# Side-chain chemistry in a minibinder for acyl carrier protein

The target is a bacterial acyl carrier protein: MSTQDATAIEKVVIDTLVEIAPDIDPAELEPGVDLRQDLDIDSMDFLNFIIRLHERFAIEIPEEDYPRLSTVDGCVDYIRAKQPA

The starting design is a helical minibinder of 94 residues: SPREEWLRQLYAVLAFLIREALNARDVDVVIRDLRDIIKVLEKIMEAEDSEVVERFKEQVEELVERAERGELSLEDLQREFLRLVREFEEARRQ

The predicted pose of the binder on its target:
């Protein structure tokens, strides 16, 4: 149940990231890879990624939470915690 | 308005980058963060005309140049950057 929810969220997160930064090879997007430090995603792409997550998952993402969104795993955990029941 | 919302988002990611730079444990990470900060400040300047933002950008550019020449330890780089941030925040309150 929750594993399937996490897998669905992960797929949307990865798809969103590739849309924003199309030069990313999806094979490089292992769950623990740091988007900023390992993949060098720039701040404007990172901001656009966050905006798209807000739109797709209907969640508010205040700036103090941005560090939690540095990995695909972090995004999945954050979104699961923030989504309405 | 869309412009006001865009500016709010730009200032949000700016705040995030400032904290990332001040908490980084490697000079190269700080320099990358400072370069990203410069990009965000350029976007803010495209959306609003602000002498305070322009001055901060120029100060960060000068700091990056010094750091790239190897003139600053991690501690000194972060200390000087923090001073610039405090000046920027103070200037914006006016």
């Amino acid at each position: 149940m929750s594993t399937q929810d996490a897998t669905a969220i992960e797929k949307v997160v990865i798809d969103t990231l590739v849309e924003i930064a199309p030069d990313i090879d999806p094979a490089e997007l292992e769950p623990g890879v740091d988007l900023r430090q390992d993949l060098d995603i720039d701040s404007m792409d990172f901001l656009n990624f966050i905006i798209r997550l807000h739109e797709r998952f209907a969640i508010e993402i205040p700036e103090e939470d941005y560090p939690r969104l540095s990995t695909v795993d972090g995004c999945v955990d954050y979104i699961r915690a923030k989504q309405p029941a | 308005s869309p412009r006001e919302e865009w500016l709010r988002q730009l200032y949000a990611v700016l705040a995030f980058l400032i904290r990332e730079a001040l908490n980084a444990r490697d000079v190269d990470v700080v320099i990358r963060d400072l370069r990203d900060i410069i990009k965000v400040l350029e976007k803010i300047m495209e959306a609003e005309d602000s002498e305070v933002v322009e001055r901060f950008k120029e100060q960060v550019e000068e700091l990056v140049e010094r750091a790239e020449r190897g003139e600053l330890s991690l501690e000194d780089l972060q200390r000087e950057f923090l001073r610039l941030v405090r000046e920027f925040e103070e200037a914006r309150r006016q």

The site on the target is mostly helical. Met44, Phe46, Leu47, Ile51, Tyr66 and Pro67 form a largely nonpolar surface, bordered by Arg36, Ser43 and Glu63. The binder's first helix lays Trp6, Val13 and Phe16 on that surface, while its Arg19 pairs with target Glu63. Binder Glu20, along with Asp33 and Asp36 from the second helix, forms salt bridges with target Arg36.

Nothing here has been measured at the bench: all structures and effects on binding are computed predictions. Each design is compared with its parent, the best design up to that point.

## The charged border and the aromatic patch

Applied to the starting design, A12K, R19H and R32Y together strongly disfavor predicted binding. In the parent, binder Ala12 rests against target Glu63 and Tyr66, Arg19 pairs with Glu63, and Arg32 hydrogen-bonds to the backbone of target Arg36. The variant cannot be placed reliably, so its contacts are unknown. A shorter, mostly neutral histidine probably gives up the salt bridge, but no single change can be blamed.

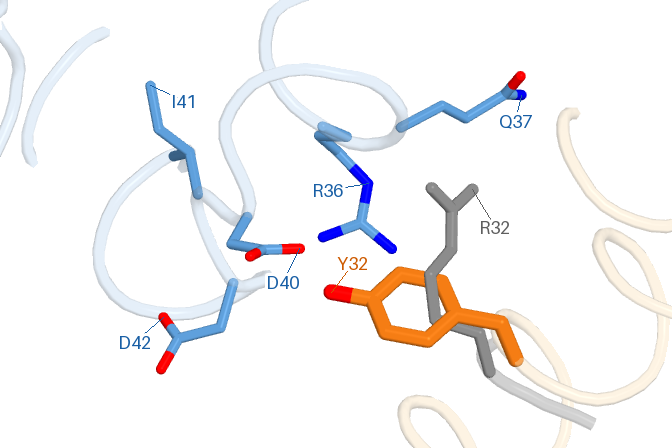
R32Y near target Arg36, Gln37 and Asp40, with the old side chain in gray, the new one in orange and target residues in blue. The close-ups each come from a single predicted structure, whose polar contacts are dashed; only those that persist from model to model count as bonds in the text.

The outcome of D36A for modelled engagement of the target is a large loss. Binder Asp36 pairs with target Arg36 and lies against Ser43, and without it no dependable bound arrangement emerges. Alanine has no carboxylate, so the starting interface appears to rely on this polar anchor.

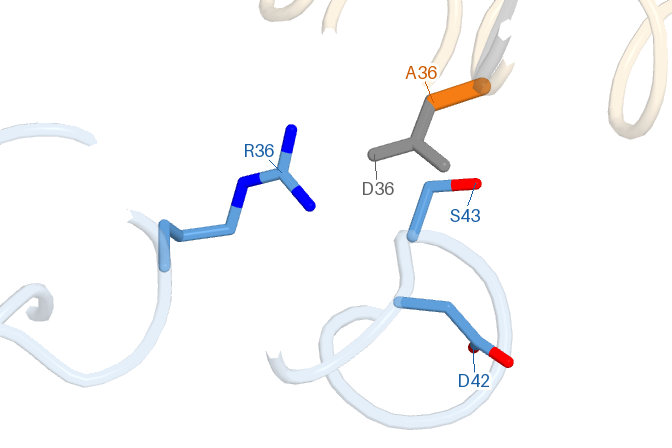
D36A, laid onto the parent's pose, beside target Arg36, Asp42 and Ser43.

The binder with F16W is predicted to underperform the parent by a wide margin. Binder Phe16 nestles among target Phe46, Tyr66 and Pro67, whereas the tryptophan design has no trustworthy placement. Both side chains are aromatic, which suggests that the larger indole is the wrong size or shape for this spot.

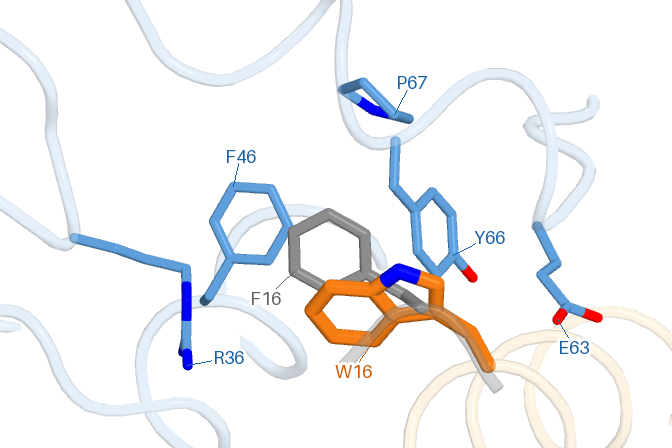
F16W among target Phe46, Tyr66 and Pro67.

Made alone, V13F favors predicted binding, and this design becomes the parent. Binder Val13 reaches only target Leu47, while Phe13 also meets Ser43, Phe46 and Tyr66. The ring plausibly fills nonpolar space that valine leaves open. Elsewhere, binder Asp36 gains a hydrogen bond to target Ser43, and binder Gln9, Leu10 and Leu17 ease away from target Leu47, Met44 and Ser43, respectively.

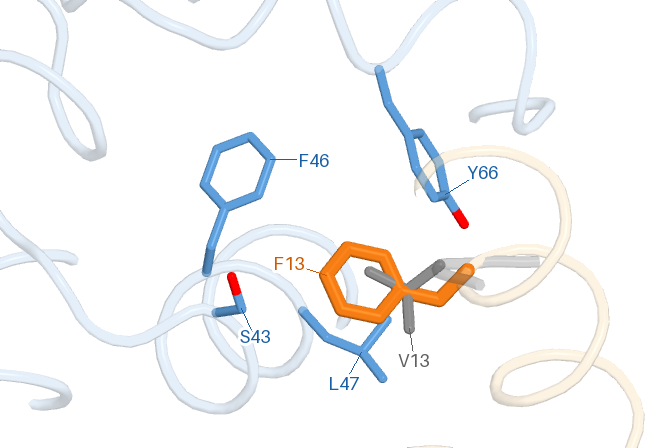
V13F with target Ser43, Phe46, Leu47 and Tyr66.

## The first helix and the surfaces around it

For L10F, F13T, E20H and D33Y together, the computed outcome is a steep loss, and the binder's position becomes uncertain. In the parent, Leu10 only grazes target Met44 and Leu47, but the other positions are well engaged. Threonine is too small to cover what binder Phe13 covers, and replacing Glu20 and Asp33 removes acids that pair with target Arg36. Either could contribute.

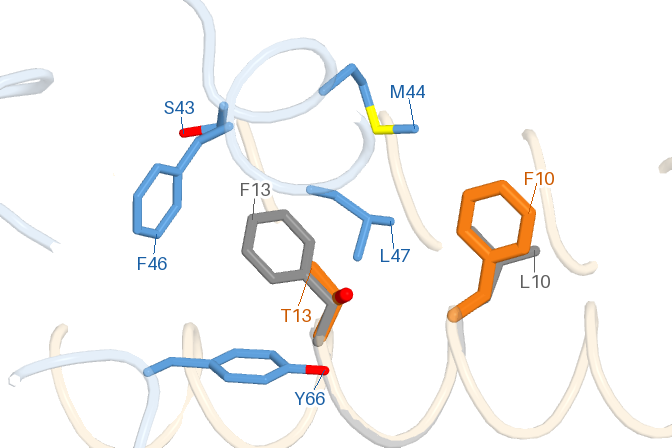
F13T and L10F, laid onto the parent's pose, near target Met44, Phe46, Leu47 and Tyr66.

The design with Q9M, R19H and E20N is expected to bind far less well than the parent. Binder Met9 touches target Ile51, as glutamine does. His19 and Asn20, however, lose the salt bridges to target Glu63 and Arg36, and binder Trp6 comes away from target Met44 and Leu47. The missing charge pairs are a reasonable explanation, though neither is tested alone.

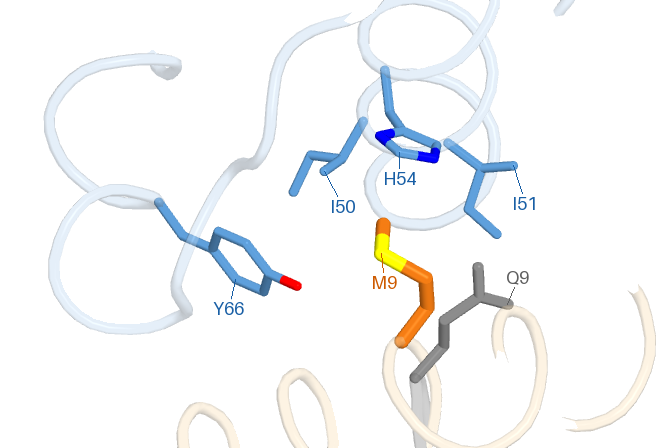
Q9M near target Ile50, Ile51 and His54.

Combining A12L, F13L, F16Y and E20N heavily disfavors modelled binding and leaves no reliable complex to inspect. The changes enlarge binder Ala12 beside target Glu63, remove the ring at 13, add a hydroxyl to the ring facing target Phe46 and Pro67, and neutralize a partner of target Arg36. Packing and charge pairing may both suffer.

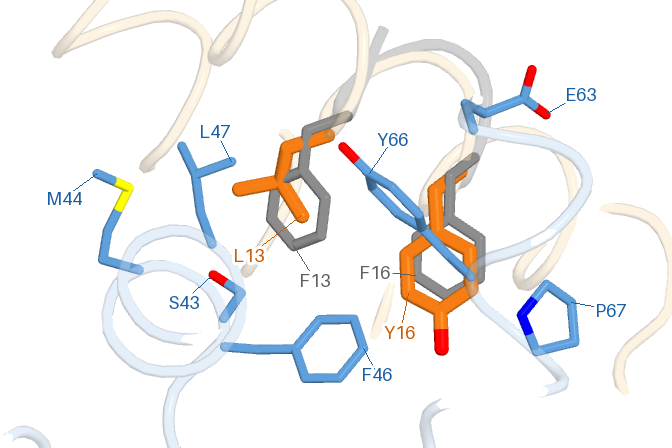
F16Y and F13L with target Phe46, Leu47, Tyr66 and Pro67.

E90R brings essentially no change in predicted engagement and is not kept. Position 90 lies on the binder's fourth helix, where neither glutamate nor arginine holds a lasting contact with the target. Binder Arg32 regains its hydrogen bond to the backbone of target Arg36 and avoids that residue's positive charge, with no evident benefit.

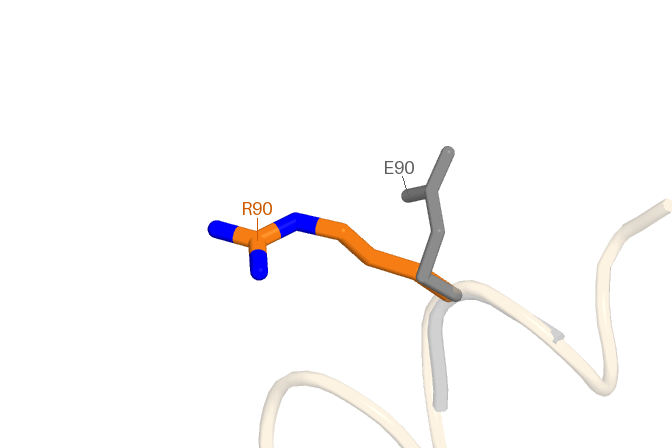
E90R, with no target residue close enough to be drawn.

The binder with E5K, A12L, F13L and K43Q falls far short of the parent in predicted binding. Position 5 stays out of contact, Leu12 now leans on target Glu63, and Gln43 touches target Met44 as lysine does. Binder Leu13 keeps target Ser43 and Leu47 but loses Phe46 and Tyr66. Although binder Leu10 and Leu17 recover their earlier contacts, these apparently do not compensate. The lost aromatic packing is a likely cause, in keeping with V13F.

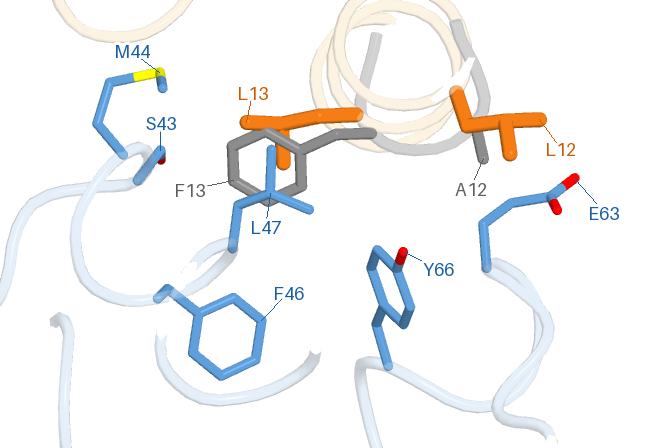
F13L and A12L near target Phe46, Leu47, Glu63 and Tyr66.

Applied to the parent, L10Q, A12Q and R19H sharply disfavor computed binding, and no clear docking position is found. Binder Leu10 and Ala12 only skim the target in the parent, whereas Arg19 pairs with target Glu63. Histidine at 19 again accompanies a loss, though polar glutamines beside a nonpolar surface may also carry a cost.

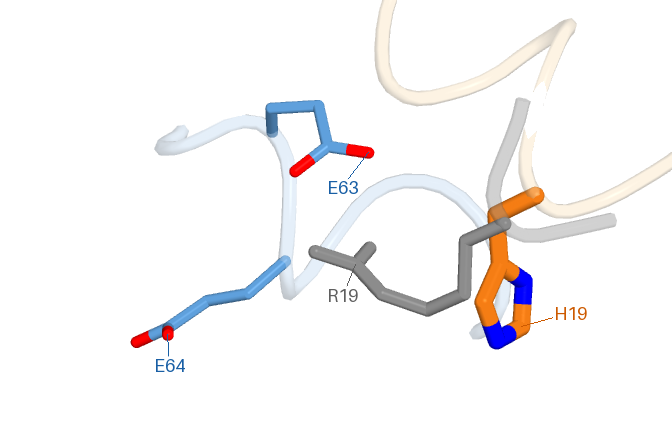
R19H beside target Glu63 and Glu64.

## Around target Arg36, Met44 and Ile51

The predicted outcome of A12S, E20K and D36K is a large loss, with the bound geometry unresolved. Serine is a modest change at a marginal contact. The lysines, by contrast, reverse the charge of binder residues that pair with target Arg36, and D36K also removes the carboxylate that hydrogen-bonds to target Ser43. Repulsion from the arginine is a natural inference.

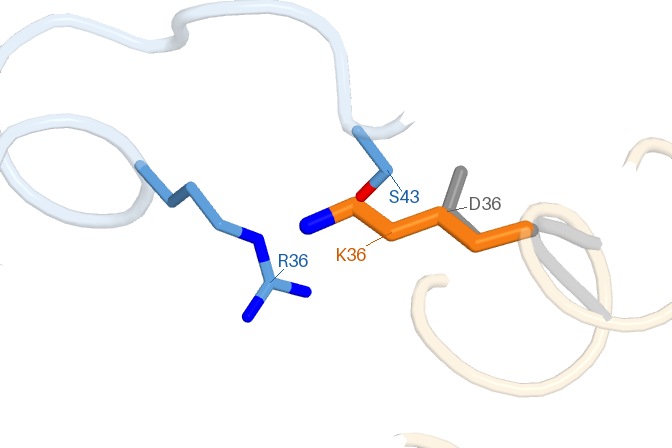
D36K, laid onto the parent's pose, with target Arg36 and Ser43.

The design with L10F, E20Q, R32E and V40I trails the parent badly in modelled binding. Binder Arg32 sits near the like charge of target Arg36, so glutamate might seem helpful, yet no credible complex results. Glutamine at 20 cannot keep its salt bridge, and binder Leu10 and Val40, which just brush target Met44, both grow. The contacts cannot separate these effects.

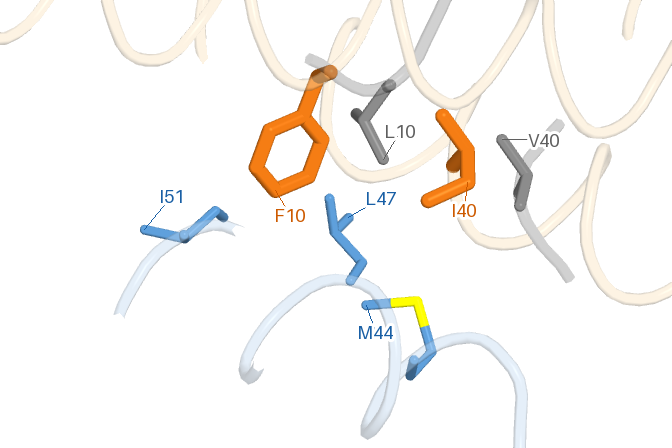
L10F and V40I near target Met44, Leu47 and Ile51.

Together, Q9W, R32L and D33N strongly favor predicted binding, and all are carried forward. Binder Trp9 keeps the contact with target Ile51 and extends to His54, offering a broad ring where glutamine has little nonpolar surface. Leu32 makes no persistent contact here but removes a positive charge near target Arg36, while Asn33 holds that arginine by a hydrogen bond in place of a salt bridge. Better packing and less repulsion may share the credit.

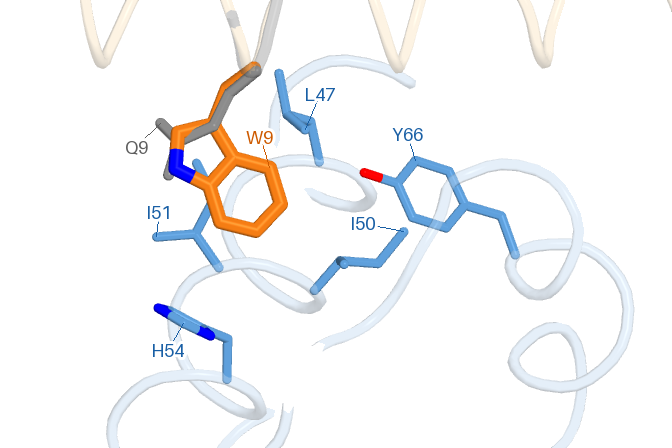
Q9W with target Leu47, Ile50, Ile51 and His54.

The outcome of W6R, D36A, V40T and V53A is an improvement in computed engagement, making this the new parent. Binder Trp6 lies across target Met44, Leu47 and Ile51, but Arg6 holds none of them. Ala36 gives up the polar bonds to target Arg36 and Ser43, Thr40 remains at the fringe of target Met44, and position 53 stays off the interface. Binder Phe13 adds a contact with Met44, but the contacts do not readily explain the gain.

Notice that D36A alone is very costly in the starting design. Perhaps Phe13 and Trp9 now make that anchor dispensable, or perhaps the accompanying changes offset its loss.

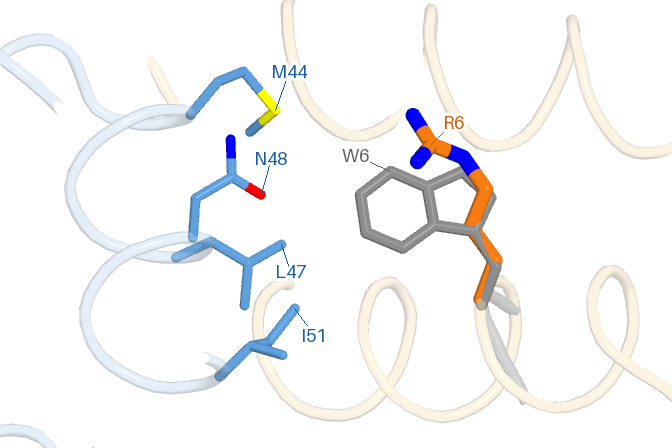
W6R near target Met44, Leu47, Asn48 and Ile51.

## The binder's outer surface and contact face

The binder with P2A, E54R and L82R roughly matches the parent in predicted binding, so the parent stays. These positions, on the first, third and fourth helices, have no sustained contact with the target before or after, which fits the neutral result.

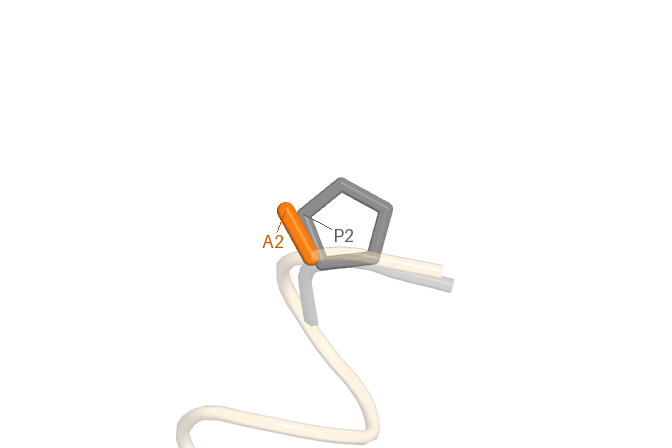
P2A, with no target residue near enough to appear.

Applied together, L10F, F16I, K39E and K43Q greatly disfavor modelled binding, and the variant's placement is unreliable. In the parent, Leu10 grazes target Leu47, Phe16 fits against target Phe46, Glu63, Tyr66 and Pro67, Lys39 pairs with target Asp42, and Lys43 lies on target Met44. Branched isoleucine probably cannot replace the flat ring, and Glu39 would set one acid against another.

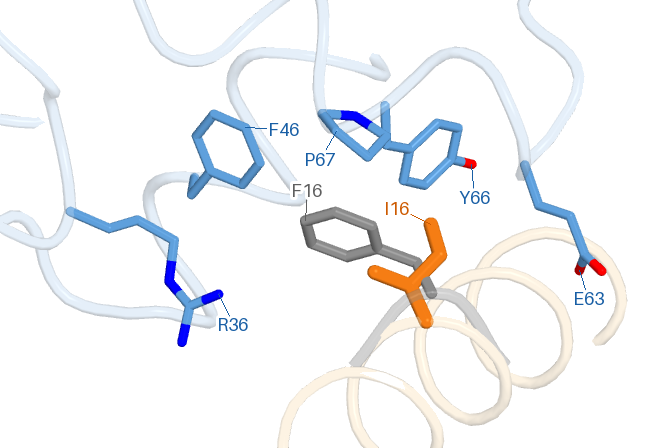
F16I among target Phe46, Glu63, Tyr66 and Pro67.

With K43N, D49P and L84Q, expected engagement is about unchanged, and the changes are not adopted. Binder Asn43 still touches target Met44, suggesting that this contact needs no positive charge. Pro49 in a loop and Gln84 on the fourth helix, like the residues they replace, form no regular contact with the target.

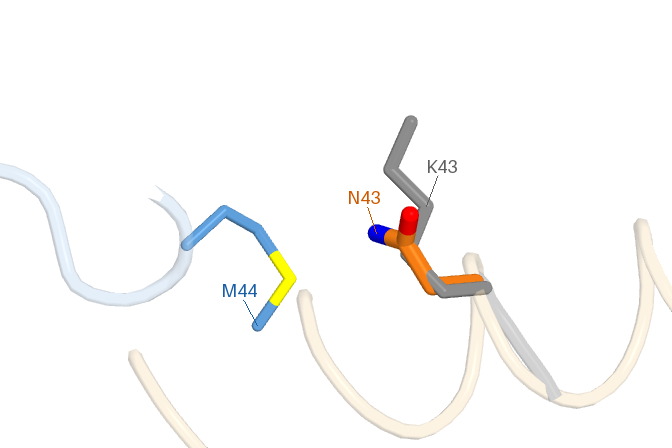
K43N beside target Met44.

## The interface as a whole

The best design overall carries W6R, Q9W, V13F, R32L, D33N, D36A, V40T and V53A, and it is predicted to bind far better than the start, with a confidently modelled interface.

Its sequence is: SPREERLRWLYAFLAFLIREALNARDVDVVILNLRAIIKTLEKIMEAEDSEVAERFKEQVEELVERAERGELSLEDLQREFLRLVREFEEARRQ

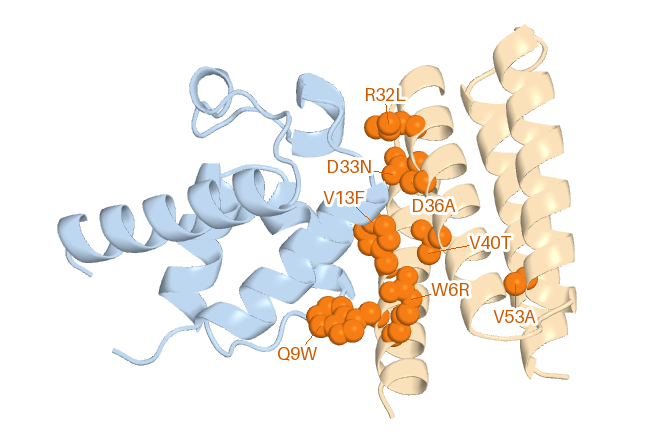
The final complex, with the target in pale blue, the binder in pale orange and side chains that differ from the start as orange spheres.

The predictions favor a row of aromatic side chains on the binder's first helix. Phenylalanine at 13 spans target Ser43, Met44, Phe46, Leu47 and Tyr66, and phenylalanine at 16 covers Phe46, Glu63, Tyr66 and Pro67. Single changes support both choices. Tryptophan at 9 reaches target Ile51 and His54, although its benefit is seen only in combination.

Around these rings, the predictions favor complementary polar groups: binder Arg19 for target Glu63, Lys39 for target Asp42, and the hydrogen-bonding Asn33 for target Arg36. In the final complex, binder Val29 and Leu32 rest against target Gln37, and Lys43 lies on target Met44, where asparagine also seems to serve.

The changes to avoid are tryptophan at 16 and, on the weaker evidence of combined changes, tyrosine or isoleucine there, smaller side chains at 13, histidine at 19, and like charges facing target Arg36 or Asp42. Every design that replaces binder Glu20 also fares poorly, though it is never changed alone and is not among the final contacts. An acid at binder position 36 depends on context: the predictions favor it strongly in the starting design, yet the final design does without it.